The target was an ESAT-6-like protein from Eubacteriales. Its binding site lay mostly on helices, with some loop near the N-terminus, and the binder was an antibody Fv.

Target sequence: MSMFRVNTSTLKSQAEQLSNLNETFKTQVNNLSDKENALSNMWEGEARNAFHNAFQQDKDQFDVFYQGIKNFITTLENDANEYDKAEAQNLSTAQTRKA

Starting binder: VH: QVQLQESGPGLVKPSETLSLTCTVSGGSISSGFYIWGWIRQPPGKGLEWIGSIFLLSLTFYNPSLKSRVTISVDTSKNQFSLKMNSMTAADTAVYYCARDPLFDPRLGGGLVLFYFDYWGQGTLVTVSS VL: QSALTQPPSVSGAPGQRVAISCTGSSANIRAGYYFHWYQQLPRTAPKLLIYGNSNRPSGVPDRFSGSQSGTSASLVITGLQPEDEADYFCQSRGNMLIAQVFGTGTKVTVL

The two are predicted to dock like this:
Amino acid sequence: MSMFRVNTSTLKSQAEQLSNLNETFKTQVNNLSDKENALSNMWEGEARNAFHNAFQQDKDQFDVFYQGIKNFITTLENDANEYDKAEAQNLSTAQTRKA
Amino acid sequence: QVQLQESGPGLVKPSETLSLTCTVSGGSISSGFYIWGWIRQPPGKGLEWIGSIFLLSLTFYNPSLKSRVTISVDTSKNQFSLKMNSMTAADTAVYYCARDPLFDPRLGGGLVLFYFDYWGQGTLVTVSS
Amino acid sequence: QSALTQPPSVSGAPGQRVAISCTGSSANIRAGYYFHWYQQLPRTAPKLLIYGNSNRPSGVPDRFSGSQSGTSASLVITGLQPEDEADYFCQSRGNMLIAQVFGTGTKVTVL
């Protein structure tokens, strides 16, 4: 058994689960944002402006977290794919040497 | 303020298993999106990343060590742990736990950077008969 | 494996400028990878000094600056002070399975 082998199928499965969770999170943030917009349209004055601005700042931070997790998943998947390509090339090289 | 503290035996016999624990305080290990890592430093030498764990189950290991290393989380104790099998004198080092925040939201775009913002104080592990 | 190579030592007098290189192996370090720097005072844990090539965490003086070019990075200390005498390590990711790589380390001596 090669000490250099890594089980990329487990990593890919876990990356898919994280992706589903992240997309669900994004959907819930969007739903909350829609509700805040509806509430904000029913208000006027300084208190409405203060609440809306604070909410929008929090929403921007959630969007950054969503993109960060998405970027991490992409990095993990790319690395797993590069590992699989390298492993396939090692196998092909070993078969060629036998000839 | 998040604080990390290593604990475990300072002496390990050759061929035995090292077991270290990092206790996180001032924050929950199961909240947020943090990577939790182990790094070691042989006396008078440089730093070597051992491995990390993300979201309680996604583990990444230094390829040179991966057959000997297991990292796990105990959320009920707010801890993550390192087990390293088949210890030798070459494994004598100060062992650190550390936190990787994944990205800095102030930089925008969700850039994933892979750096360690908080470190434990370190614990010396000597491998000796 | 010396994927990130630093000079073993640099020195300068108080007030002077020193620079520490961190040279990445093209086999392991890709263009676009981010570099981070840690200061390690004697008998203490490393402390984050620079992250994402050039960003300073709160509390780090602006006399510390970082930069990146290709697969290499540089840390510059201006206005060198006695408390800057420490070991400095660069760090980046490697090209396999999100492995993390630390540089060989540089001792800064203040004369």

Every structure and effect described here came from computational prediction, not measurement. H: and L: mark the binder's heavy and light chains, numbered sequentially, and unprefixed residues belong to the target. Each mutant was made from the best design so far, the parent.

The first mutation was L:L97->I in CDR-L3, where leucine lay against V6, D79 and Y83. The mutant was predicted to bind more tightly and became the parent. Isoleucine lost a backbone hydrogen bond to D79 but also reached L11 and A80, suggesting that its branching suited this largely nonpolar patch.

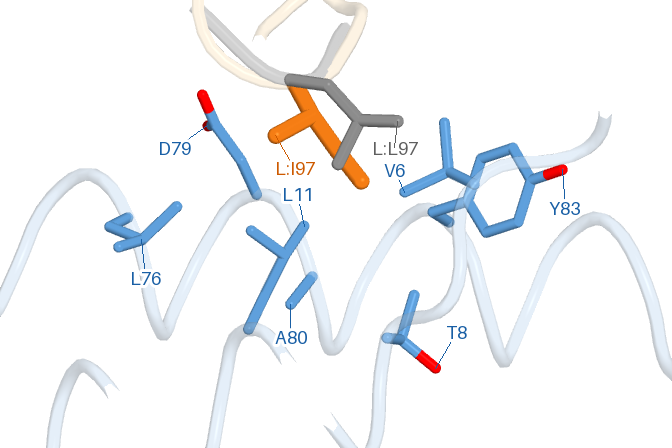
L:L97->I beside V6, L11, D79, A80 and Y83, with the old side chain gray, the new one orange and target residues blue. Throughout, dashed lines are the polar contacts of just the one model drawn; the discussion ignores those that don't recur across predictions.

Next came H:L58->V and L:I98->V. The CDR-H2 leucine met Q14, while the isoleucine touched L76 and hydrogen-bonded to D79 through its backbone. Together they produced a large loss in predicted binding. No reliable pose emerged; either shortened side chain may have left a gap.

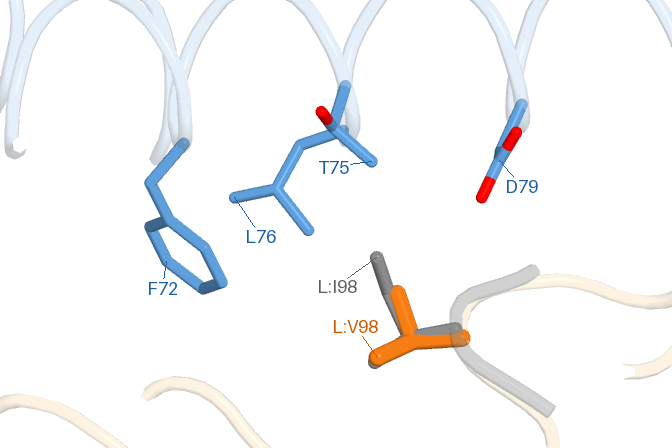
L:I98->V beside F72, T75, L76 and D79.

H:F33->I, H:F103->N, H:V112->L and L:R30->Y were tried together. H:F33 touched F65 and I69; H:F103 touched V64, F65 and G68; H:V112 touched G68, N71 and F72; and L:R30 formed a salt bridge with E82. The prediction was far worse than the parent's. Without a dependable pose, polar asparagine against a hydrophobic patch was only one suspect.

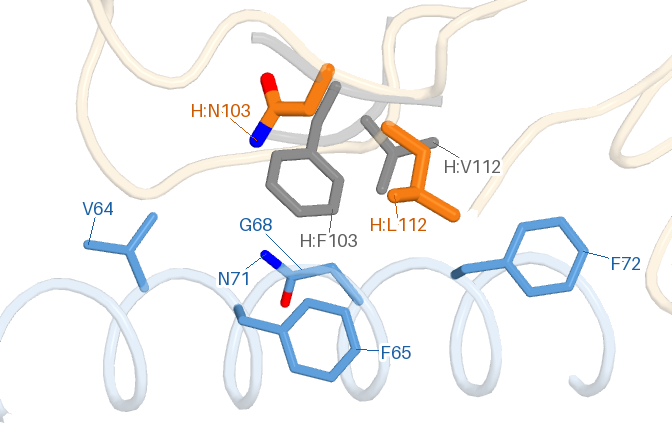
H:V112->L and H:F103->N, overlaid on the parent's pose, near V64, F65, G68, N71 and F72.

H:V112->W alone replaced the CDR-H3 valine resting against G68, N71 and F72. This mutant was expected to bind far more loosely. It could not be placed reliably, probably because tryptophan was too bulky so close to the helix.

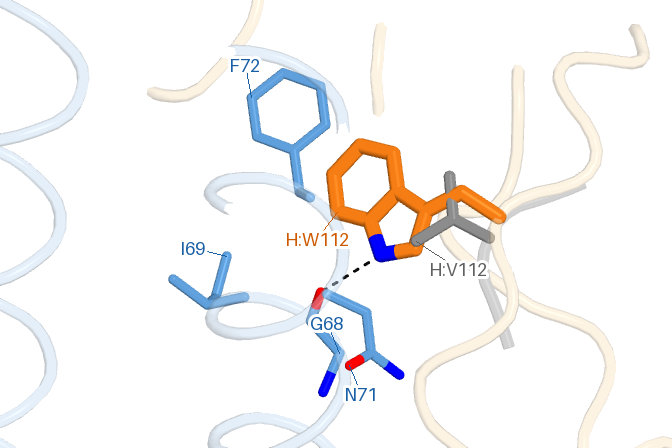
H:V112->W beside G68, N71 and F72.

Another mutant combined H:I35->L, H:L58->A, H:G109->A and L:I97->V. The old residues respectively grazed F72, met Q14, made a backbone hydrogen bond to N71, and filled the patch around L11 and Y83. The set produced a loss in computed binding. Its pose was uncertain, though trimming H:L58 and L:I97 plausibly removed useful packing.

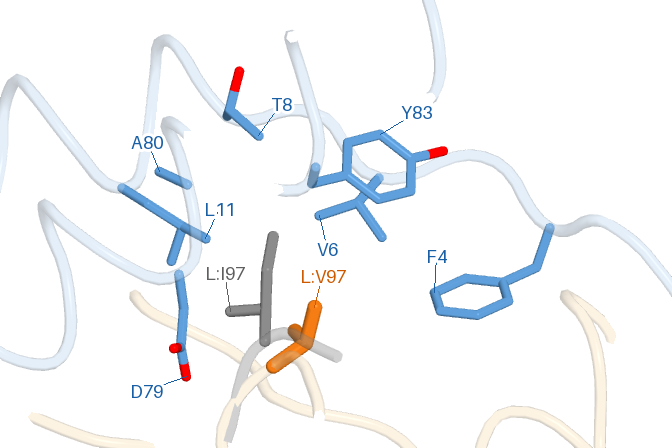
L:I97->V beside V6, L11, A80 and Y83.

H:V112->I, H:F114->L, L:R30->G and L:I98->L followed. H:V112 and H:F114 shared F72, the latter also touching T75, while L:R30 paired with E82 and L:I98 met L76 and D79. The mutant fared worse in the prediction. No trustworthy pose showed whether the lost ring, the lost charge or altered branching was responsible.

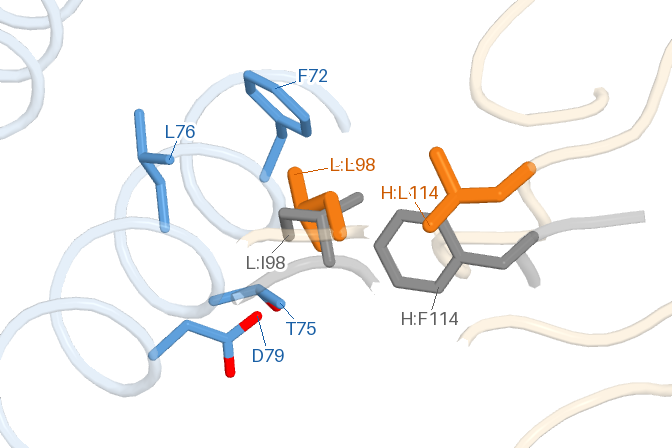
L:I98->L and H:F114->L near F72, T75, L76 and D79.

L:R93->N and L:M96->Y changed an arginine salt-bridged to D79 and a methionine lying against Y83. Predicted binding was looser. The pose was unresolved, but neutral asparagine could not have preserved the charge pair, a plausible cost.

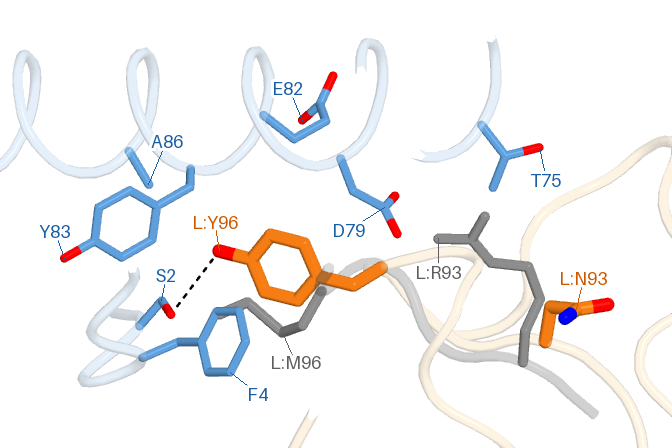
L:M96->Y and L:R93->N near D79, E82 and Y83.

H:S57->G was paired with L:I98->L. The serine brushed Q14, and the isoleucine contacted L76 and D79. Introduced into the parent, they produced a predicted gain and were carried forward. Leucine kept those contacts and added F72 and T75. H:I35 now met F72, H:F54 met L18 and H:L56 met Q17, although H:F60 left L76. Glycine still only brushed Q14 but may have let CDR-H2 settle; neither mutation could be credited alone.

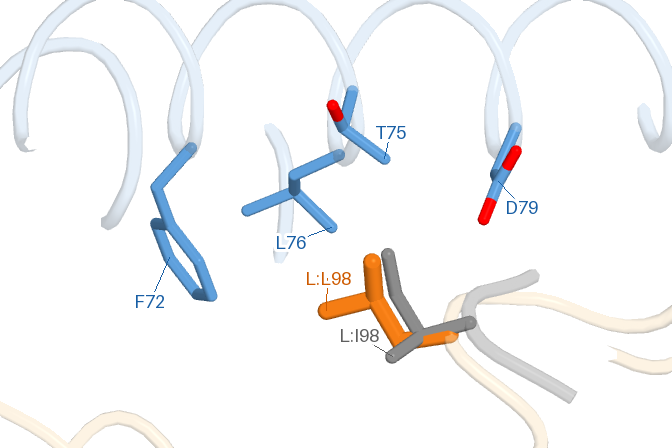
L:I98->L beside F72, T75, L76 and D79.

L:I97->N replaced the isoleucine nestled among L11, D79, A80 and Y83. Its computed outcome was far worse than the parent's, with no credible pose. Asparagine is similar in size but polar, so burying its amide probably cost hydration without restoring hydrophobic contact.

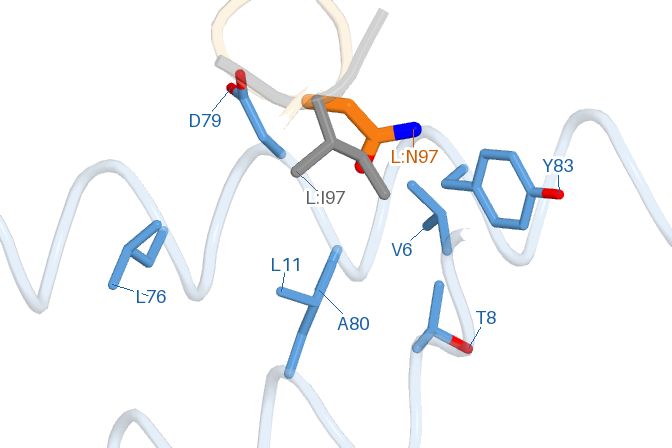
L:I97->N beside L11, D79, A80 and Y83.

In the parent for H:L58->I and H:G109->N, the leucine touched Q14, F72 and L76, and the glycine backbone bonded to N71. The mutant was modelled to bind more tightly and became the parent. Isoleucine retained Q14 and F72, asparagine merely skimmed Q67 and N71, and H:V112 lost G68. These contacts did not explain the gain.

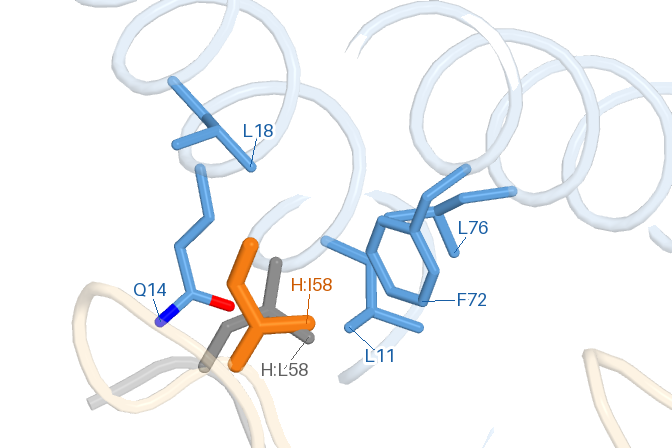
H:L58->I near Q14, L18, F72 and L76.

H:F33->I, H:F60->Y, L:N55->I and L:M96->G came next. H:F33 lay against F65 and I69, H:F60 against F72 and L:M96 against Y83, while L:N55 had no lasting contact. The combination produced a gain in predicted binding and was kept. H:I33 and H:Y60 preserved their partners, L:I55 stayed clear, and L:G96 only grazed D79. The source of the gain was unclear, but a ring at heavy position 33 appeared dispensable.

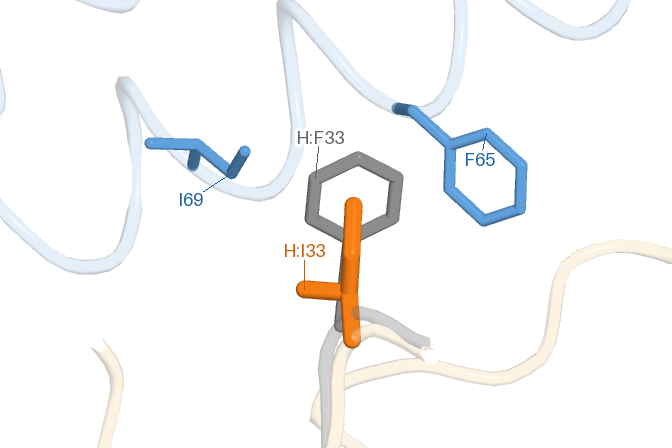
H:F33->I beside F65 and I69.

H:G108->S and L:I97->H altered a glycine skirting V64 and the isoleucine touching V6, L11, D79, A80 and Y83. The prediction was far worse. Serine still skirted V64. Histidine kept Y83 and made a backbone hydrogen bond to D79 but lost V6, L11 and A80, while H:L56 lost a backbone bond to Q14. As with asparagine, a polar group probably suited this patch poorly.

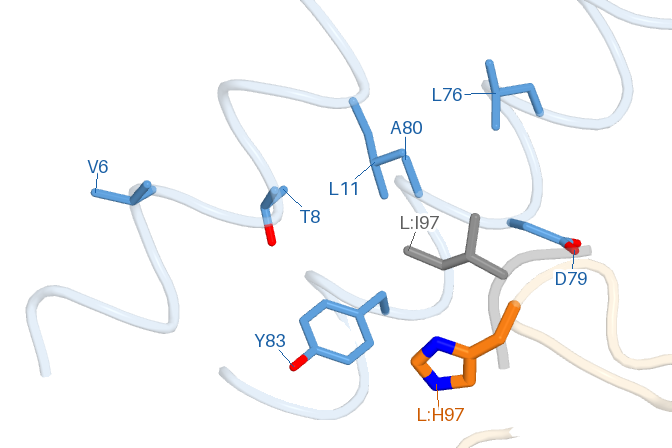
L:I97->H near V6, L11, D79, A80 and Y83.

H:T59->V changed a CDR-H2 threonine in marginal contact with L11. The mutant was predicted to bind much like the parent and was not kept. Valine remained equally peripheral, so exchanging a hydroxyl for a methyl probably mattered little.

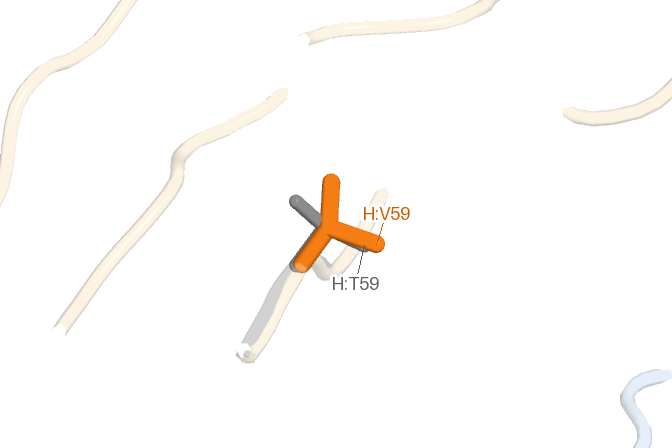
H:T59->V, with no target residue close enough to be drawn.

H:N109->H accompanied L:L98->D. The asparagine skimmed Q67 and N71, while the leucine lay against F72, T75 and L76 and bonded to D79 through its backbone. The pair produced a large loss in computed binding. Histidine only brushed V64, aspartate held no stable contact, and H:I58 lost F72. A carboxylate beside hydrophobic residues and acidic D79 was the likelier culprit.

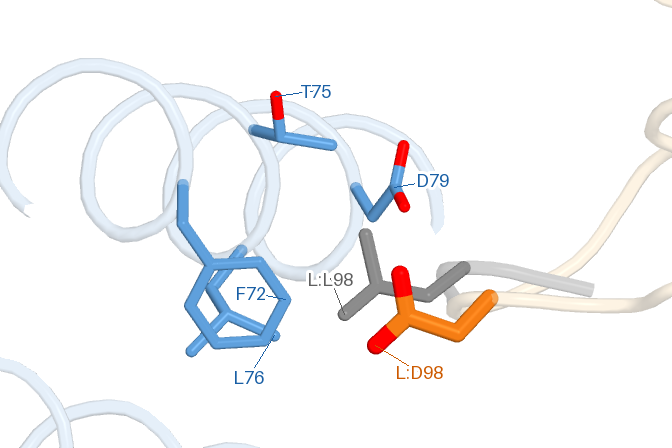
L:L98->D near F72, T75, L76 and D79.

H:G57->E came with the reversions H:Y60->F, L:G96->M and L:L98->I. The glycines grazed Q14 and D79 respectively, H:Y60 touched F72, and L:L98 spanned F72, T75, L76 and D79. This mutant fared far worse in the prediction. Phenylalanine regained L76 and methionine Y83, but isoleucine lost F72 and T75, and glutamate only grazed Q14. H:I35 also left F72, H:F54 left L18, and H:L56 lost its Q14 bond. This largely reversed the packing gained with H:G57 and L:L98, suggesting that the pair mattered.

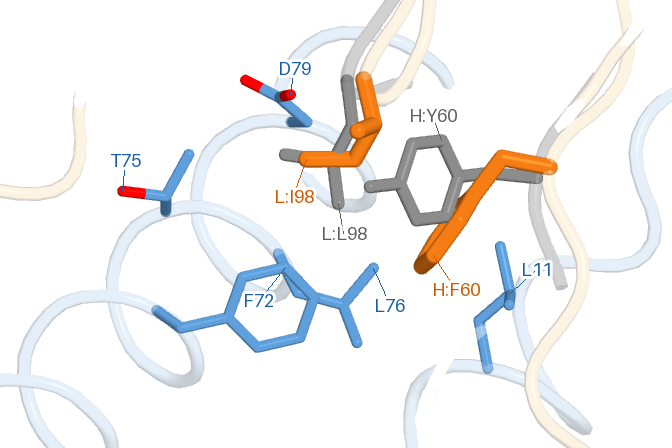
L:L98->I and H:Y60->F near F72, T75, L76 and D79.

H:Y60->L and H:F103->Y changed rings resting respectively on F72 and on V64, F65 and G68. Predicted binding was about the same, and the parent stayed. The new tyrosine kept the old ring's partners, whereas leucine only brushed L76. H:F54 gained I69 as H:I33 lost it, and H:I58 lost L18. Both positions seemed tolerant, unless opposing effects cancelled.

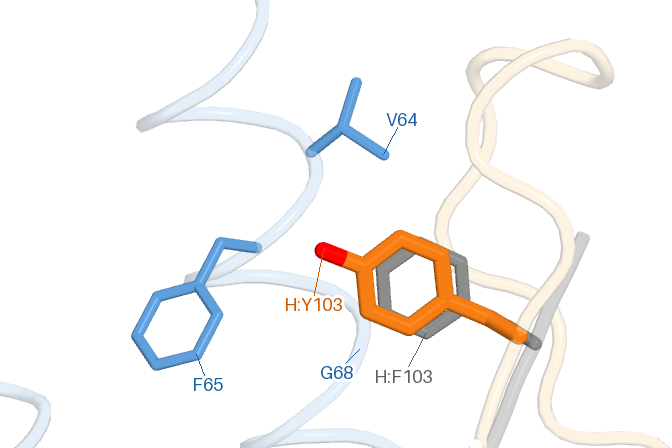
H:F103->Y beside V64, F65 and G68.

H:G110->W replaced a CDR-H3 glycine whose backbone bonded to N71. It produced a loss in modelled binding. Tryptophan kept that bond and reached V64 and Q67, but H:L56 lost its Q14 bond and framework residue H:K66 left F4. The added bulk may have shifted the whole binder.

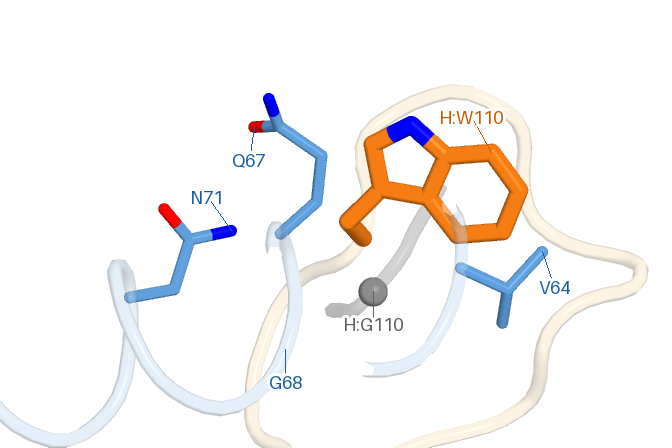
H:G110->W beside V64, Q67 and N71.

H:L56->F was combined with H:I58->T. The leucine touched Q17, L18 and L21 and bonded to Q14 through its backbone; the isoleucine met Q14, L18 and F72. The computed result was worse. Phenylalanine retained only L18 and L21, threonine just grazed Q14, L18 and L76, and H:K66 left F4. A bulkier ring and a smaller, polar neighbor probably fitted these helices less closely.

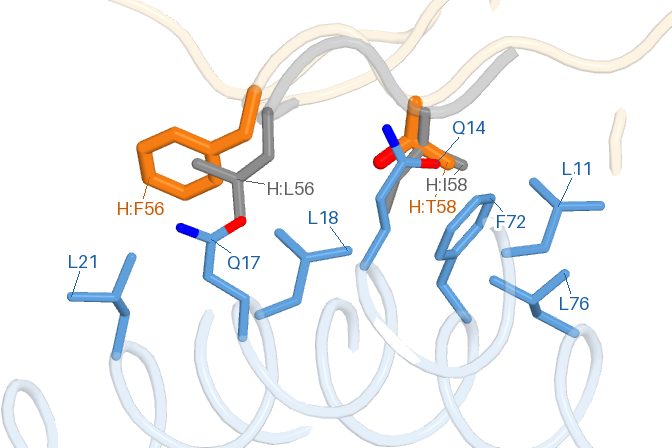
H:I58->T and H:L56->F near Q14, Q17, L18, L21 and F72.

The best design overall carried H:F33->I, H:S57->G, H:L58->I, H:F60->Y, H:G109->N, L:N55->I, L:M96->G, L:L97->I and L:I98->L. It was predicted to bind far better than the start, with moderate confidence in its interface.

Final binder: VH: QVQLQESGPGLVKPSETLSLTCTVSGGSISSGIYIWGWIRQPPGKGLEWIGSIFLLGITYYNPSLKSRVTISVDTSKNQFSLKMNSMTAADTAVYYCARDPLFDPRLGNGLVLFYFDYWGQGTLVTVSS VL: QSALTQPPSVSGAPGQRVAISCTGSSANIRAGYYFHWYQQLPRTAPKLLIYGNSIRPSGVPDRFSGSQSGTSASLVITGLQPEDEADYFCQSRGNGILAQVFGTGTKVTVL

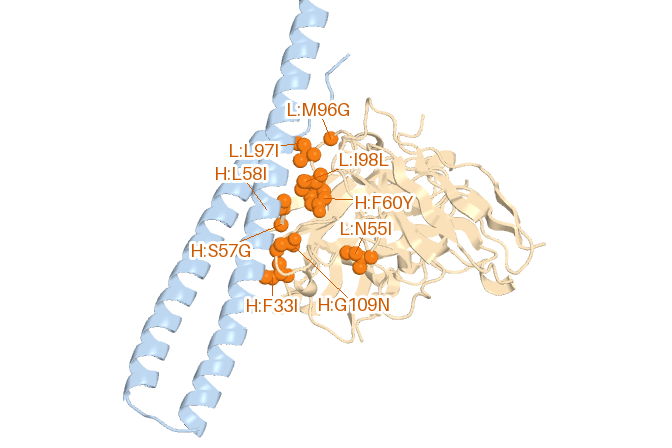
The final complex, with the target pale blue, the binder pale orange and side chains that differ from the start as orange spheres.

Overall, the predictions favored close hydrophobic packing around F72, supplied by H:I35, H:F54, H:I58, H:Y60, H:L102, H:V112, H:F114 and L:L98. The clearest preferences were isoleucine at light position 97, against V6, L11, A80 and Y83, and compact valine over tryptophan at heavy position 112. Evidence from combined mutations supported leucine at light position 98, glycine at heavy 57, aliphatic side chains at heavy 56 and 58 facing L18, and a ring at heavy 103 facing V64 and F65. Polar anchors came from L:R93 pairing with D79 and from backbone bonds to Q14, N71 and D79. The predictions argued against polar or charged side chains at light positions 97 and 98, shortening residues in the hydrophobic core, and tryptophan at heavy positions 110 and 112.